Side-chain substitutions in a minibinder against an ABM domain-containing protein

The surface this binder covers on its target, an ABM domain-containing protein, combines helical segments with a stretch of strand and the loop leading into it. The binder is a 77-residue minibinder that meets this patch with two helices. All the structures and binding effects described here are computed predictions, not laboratory measurements.

Target sequence: MSNIVELASFYLKKEVSLPDFFQVSDKFNSEFLSVQKGYISRKLLVNGEKWLDLVIWETMEDAQNAVKEFYNSKPALEYASFMLENEGDLLHFSVQKSY

Starting binder: SKAERELAEFERKARGYLGLMGSLADKMKELREIIKNTGSSEERERAKFLFNMALRDKKAFAREHPDLIAEYRRRNQ

Predicted starting complex, target first:
């Protein structure tokens, strides 16, 4: 079973304070992501205005369960409320080779 | 046997994707009822946002494994 790379891209709402965004991001990580089965690591990335959550999961089942639980999690939905709707994507890749 | 293990893994993967897409569809139904019935403009906009997120996710999962889902449905007709 290969690990899973989750790539969740998004843009922030206009006028969002980065300190406020990082605060909800920290809460999302500590209260939601870190307690999900199979969570390995996360990097929150940006290039210009495009943000990317890069999350590593042990299995596809774990990643899929986390997506389902996301919609029932207050800290996850609070984090998501900072994002522009219809401007993001969610992709999952199985690692085939590591160099 | 190896063939039996491979079939079981295929079915587990397919059911996982169908179950997740079903859960997202159920969430979308819940949100659609809120959009339809709420008197609050703010609640309606939040529900629309979450509806579009769930739809995006459901489409992404369908795109990622179209062959797996199609094959599972074909085998279970």
């Amino acid at each position: 079973m290969s690990n899973i790379v989750e790539l969740a891209s998004f843009y922030l709402k206009k006028e969002v304070s980065l300190p406020d965004f990082f605060q909800v991001s920290d809460k999302f990580n500590s209260e939601f992501l870190s307690v999900q089965k199979g969570y390995i690591s996360r990097k929150l990335l940006v290039n210009g205005e495009k943000w990317l959550d890069l999350v590593i999961w042990e299995t596809m089942e774990d990643a899929q369960n986390a997506v389902k639980e996301f919609y029932n999690s207050k800290p996850a939905l609070e984090y998501a409320s900072f994002m522009l709707e219809n401007e993001g994507d969610l992709l999952h890749f199985s690692v085939q080779k590591s160099y | 046997s190896k063939a039996e293990r491979e079939l079981a893994e295929f079915e587990r993967k397919a059911r996982g994707y169908l179950g997740l897409m079903g859960s997202l569809a159920d969430k979308m139904k819940e949100l659609r009822e809120i959009i339809k019935n709420t008197g609050s403009s703010e609640e309606r906009e939040r529900a629309k946002f979450l509806f579009n997120m769930a739809l995006r996710d459901k489409k992404a999962f369908a795109r990622e494994h179209p062959d797996l889902i199609a094959e599972y449905r074909r085998r279970n007709q």

Each mutant makes one substitution in the running best, which is the starting binder until something replaces it.

1. L50V shortens a leucine in the binder's second helix that rests against target L77. Following L50V, the target is predicted to be bound better than by the running best. The valine keeps L77 and also touches target Y71, while binder K27 gains a hydrogen bond to the Y71 backbone. The smaller hydrophobic side chain may let the binder settle closer around that tyrosine. L50V is carried forward.

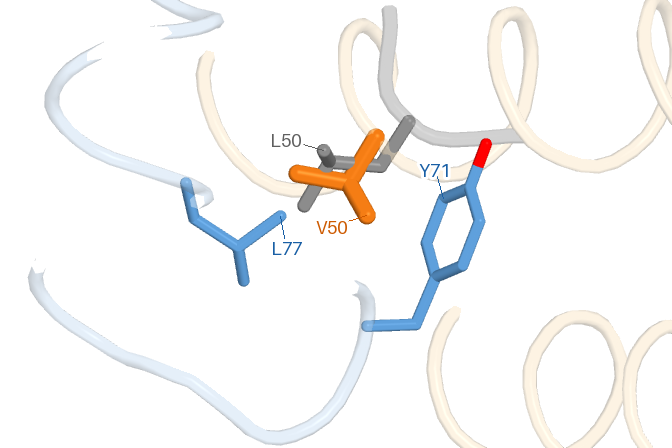
L50V beside target Y71 and L77, with the old side chain gray, the new one orange and target residues blue, as in every close-up. Here and below, any dashes link polar atoms that lie close in one sampled model; the description keeps to bonds found in a majority of the models.

2. L20R puts arginine in the first helix, where leucine lies against target Q64, V67 and K68. Relative to the running best, L20R seems, in the model, to strongly disfavor complex formation. No reliable binding arrangement emerges, so there are no new contacts to read. Plausibly, a long, positive side chain suits neither the nonpolar V67 nor the like-charged K68. L20 stays.

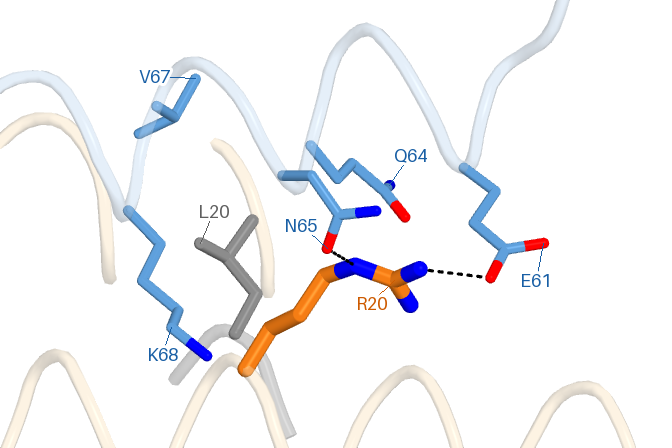
L20R with target Q64, V67 and K68 among the surrounding residues.

3. L20Y replaces the same leucine, seated on target Q64, V67 and K68, with an aromatic residue. The L20Y variant's affinity is estimated to be far lower than that of the running best. Again the complex cannot be placed with confidence. Tyrosine is uncharged, so charge alone cannot explain both results. Both replacements are larger than leucine and have polar tips, which suggests a snug, nonpolar site. The leucine is kept.

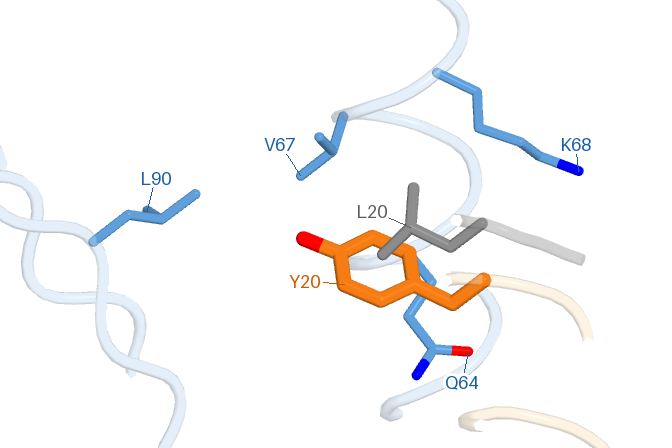
L20Y near target Q64, V67, K68 and L90.

4. K27Y changes a first-helix lysine that lies along target Y71 and hydrogen bonds to both its backbone and target N72. Should the binder carry K27Y, its affinity is expected to fall sharply. The model finds no convincing docked structure. A rigid ring probably cannot reproduce the way lysine's flexible chain follows Y71 and delivers an amine to two partners. The substitution is dropped.

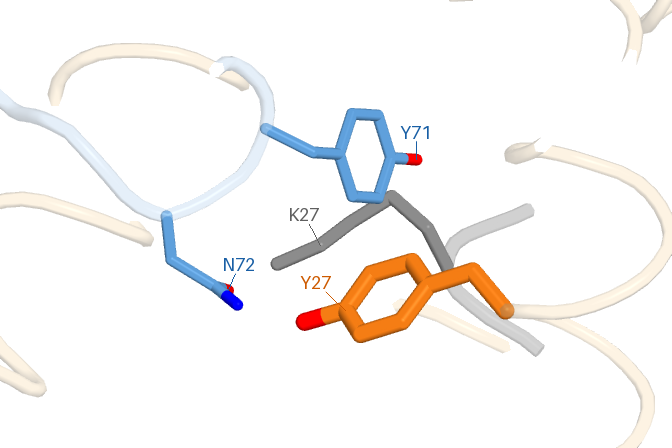
K27Y next to target Y71 and N72.

5. R63H swaps out a second-helix arginine that forms a salt bridge with target D89. Going by the prediction, R63H probably leaves the binder holding the target about as tightly as the running best does. The shorter, mostly neutral histidine makes no lasting contact with the target. The salt bridge therefore appears to contribute little, as is common for ion pairs that compete with water. With no gain, R63 remains.

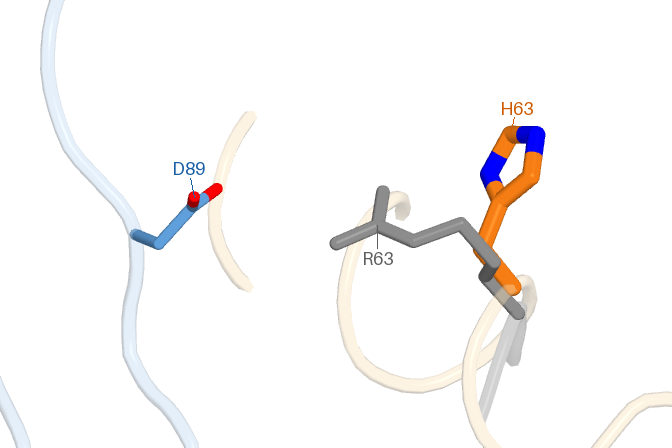
R63H and target D89.

6. K27D reverses the charge of the binder lysine that touches target Y71 and bonds to its backbone and to N72. Following K27D, the target is predicted to be bound much worse than by the running best. No trustworthy complex is obtained. Aspartate is short and normally cannot donate a hydrogen bond to a backbone carbonyl, so it likely gives up both lysine's reach and its bonding. K27 is retained.

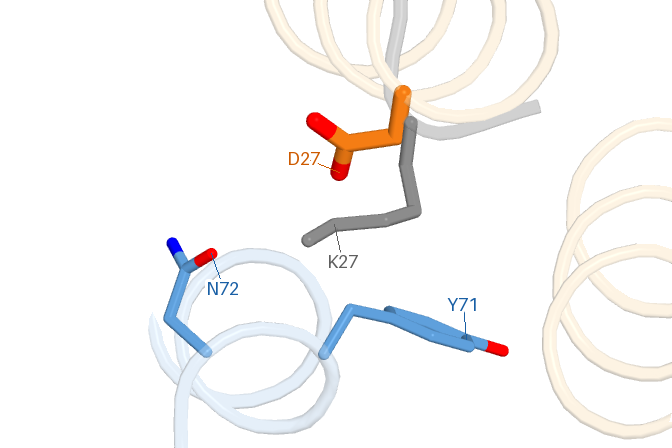
K27D alongside target Y71 and N72.

7. A60S adds a hydroxyl to a second-helix alanine that only grazes target D89 and L90. Relative to the running best, A60S seems to strongly favor complex formation in the model. The serine hydrogen bonds to the backbone of target L90. Elsewhere, binder M53 trades target A80 for E85, and binder N52 loses a hydrogen bond to E85. The likely source of the gain is that serine satisfies a backbone group on the target's strand while adding almost no bulk. A60S joins L50V in the running best.

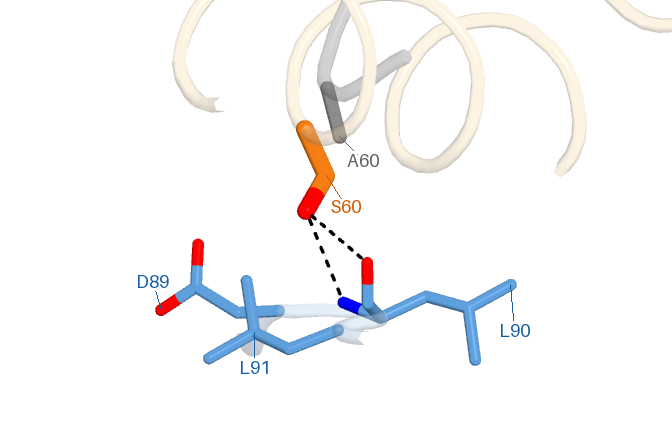
A60S against target D89, L90 and L91.

8. F49W enlarges a second-helix phenylalanine that sits on target A80, S81 and E85. The F49W variant's affinity is estimated to be lower than that of the running best. Tryptophan keeps all three contacts and reaches target K13 as well, so the contacts alone do not explain the loss. The larger ring may fit this partly polar surface less comfortably. F49 stays.

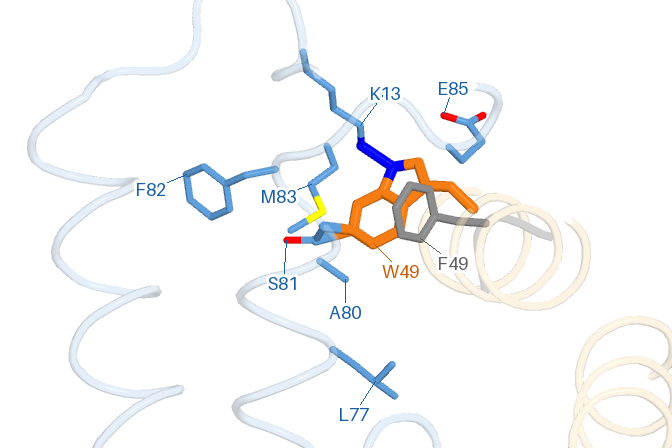
F49W among target residues including K13, A80, S81 and E85.

9. D57Y replaces a second-helix aspartate that hydrogen bonds to target Y71 and lies against L90. Should the binder carry D57Y, its predicted affinity drops steeply. The mutant has no dependable docked position. Aspartate is a compact hydrogen-bond acceptor, and tyrosine probably disrupts that bond while crowding the space between target Y71 and L90. D57 is kept.

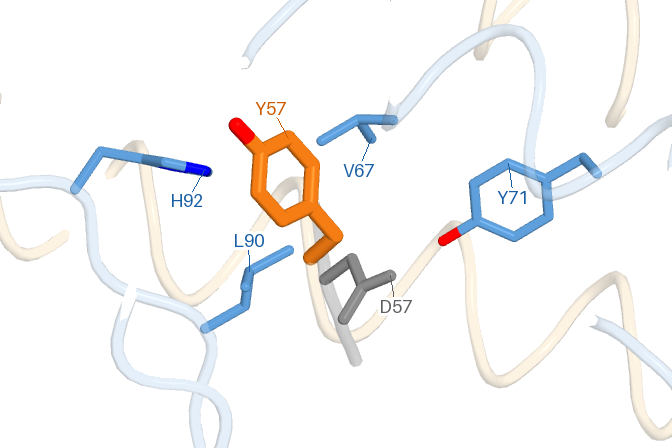
D57Y with target V67, Y71, L90 and H92.

10. Y17E puts glutamate in place of a first-helix tyrosine that touches target M60. In the prediction, Y17E probably leaves the binder gripping the target less tightly than the running best. The glutamate finds no steady partner. Binder F61 also loses contact with target V67, although binder S60 now touches target D89. Removing the ring may cost some nonpolar packing and shift the binder on the surface. Y17 remains.

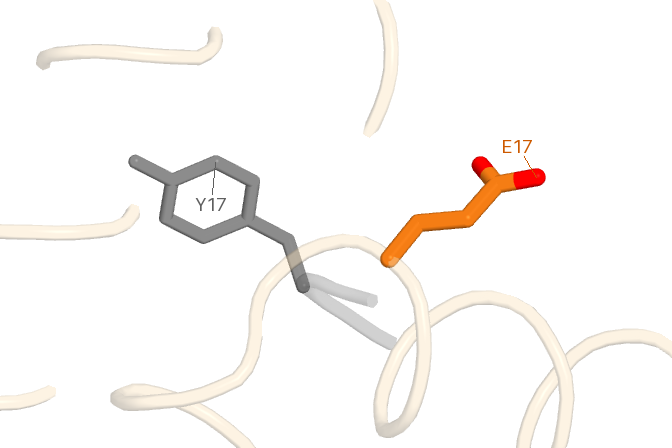
Y17E, with the old binder laid onto the new pose and no target residue near enough to draw.

11. A54L enlarges a second-helix alanine that touches target Y71 and hydrogen bonds to it through the binder's backbone. Following A54L, the target is expected to be bound about as well as by the running best. Leucine still lies against Y71, but the hydrogen bond is no longer seen. Extra nonpolar surface may make up for the missing bond. The substitution is not adopted.

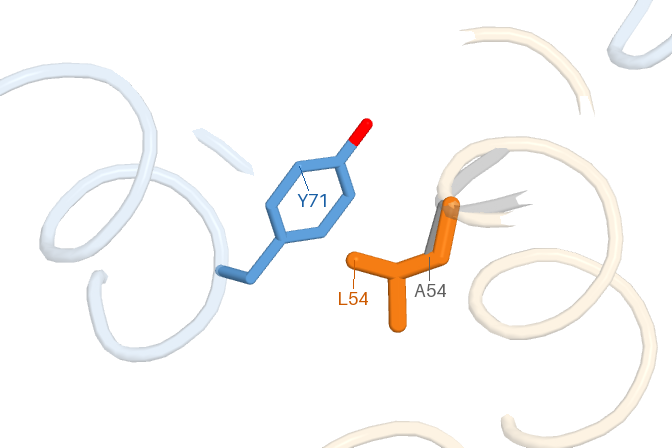
A54L beside target Y71.

12. K27R keeps the positive charge of the binder lysine that lies on target Y71 and bonds to its backbone and to N72. Relative to the running best, K27R seems to disfavor complex formation in the model. Arginine makes all the same contacts, and the binder gains others, with its K13 on target M60 and its Y17 on target Q64. These contacts do not account for the decline. Perhaps the broad guanidinium group fits less well than lysine's small amine. The lysine stays.

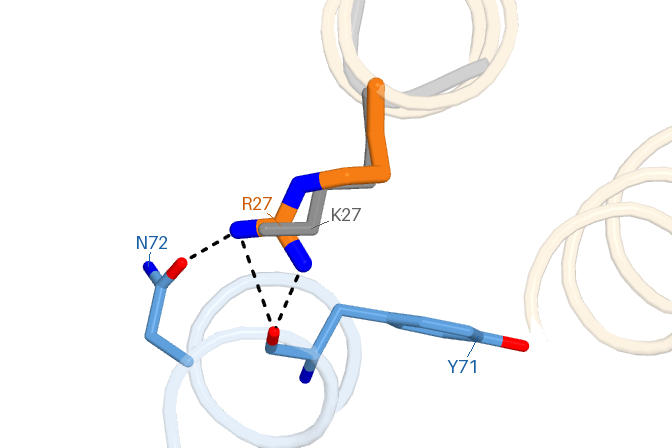
K27R next to target Y71 and N72.

13. G19D gives an acidic side chain to a first-helix glycine that just brushes target K68. The G19D variant's affinity is estimated to be higher than that of the running best. The aspartate forms a salt bridge with K68, a residue already contacted by binder L20 and S23. The gain plausibly comes from pairing that charge right beside existing packing, and replacing glycine may also steady the helix. G19D is carried forward with L50V and A60S.

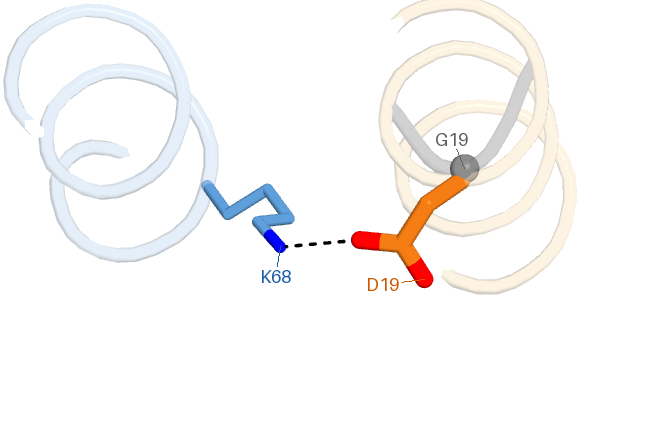
G19D and target K68.

14. E9Y changes a first-helix glutamate that has no stable contact with the target. Should the binder carry E9Y, its affinity is predicted to fall. The tyrosine makes no stable contact either, so the interface offers no explanation. An indirect effect on the binder's helix or surface charge is possible. E9 is retained.

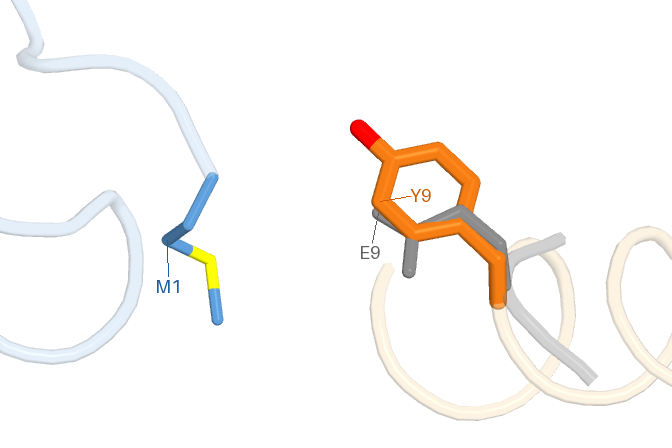
E9Y with target M1.

15. K27I puts a purely nonpolar side chain where binder lysine touches target Y71 and hydrogen bonds to its backbone and to N72. On the model's evidence, K27I probably leaves the binder holding the target less tightly than the running best. Isoleucine still touches Y71 but loses both hydrogen bonds, and a contact gained between binder Y17 and target M60 does not compensate. Together with the tyrosine, aspartate and arginine mutants, this suggests that the site prefers a long, slender chain ending in a compact donor. K27 stays.

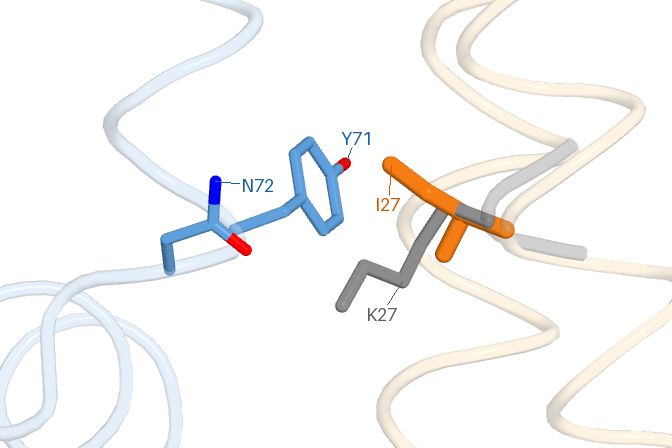
K27I alongside target Y71 and N72.

16. S41P introduces proline at a second-helix serine that does not consistently touch the target. Following S41P, the target is predicted to be bound about as well as by the running best. The proline is likewise out of contact. It probably sits close enough to the start of the helix to be tolerated, and it is not carried forward.

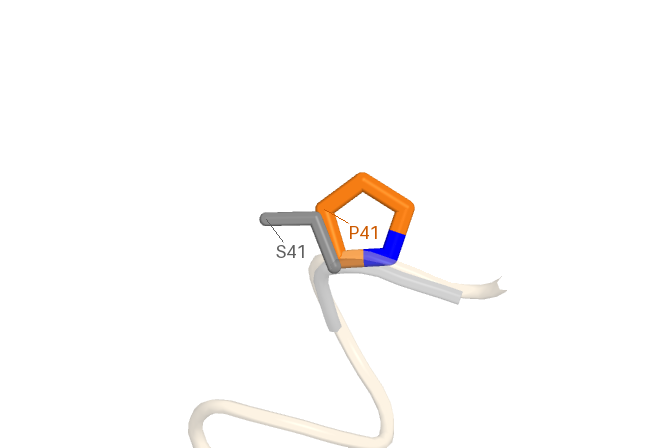
S41P, with no target residue close enough to be shown.

The best design overall carries G19D, L50V and A60S. It is predicted to bind far better than the starting binder, and its interface is modelled with confidence.

Final binder: SKAERELAEFERKARGYLDLMGSLADKMKELREIIKNTGSSEERERAKFVFNMALRDKKSFAREHPDLIAEYRRRNQ

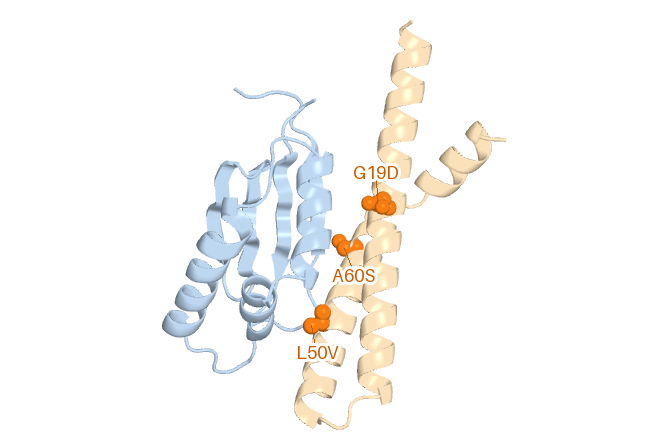
The whole final complex, with the target pale blue, the binder pale orange and the side chains that differ from the start as orange spheres.

The predictions favor a binder built around target Y71, which is contacted by binder L24, K27, V50, M53, A54 and D57. Position 27 does best with lysine, which both packs and donates hydrogen bonds. Position 57 favors the compact acceptor aspartate over tyrosine, and position 50 favors valine over leucine. A second anchor is the leucine at binder position 20, on target Q64, V67 and K68, helped by aspartate at 19 pairing with K68. Along the target's strand, serine at binder position 60 supplies a small hydroxyl for the L90 backbone, the largest single predicted gain. Phenylalanine at 49 and tyrosine at 17 are worth keeping, while positions 41, 54 and 63 tolerate the changes tried.

The predictions argue against larger side chains at binder positions 20, 49 and 57, any of the tested replacements for K27, and tyrosine at 9 even though it makes no steady contact. Extra contacts alone do not raise the computed affinity. What this target appears to want is compact, well-fitted side chains, with polar groups placed where it offers a partner.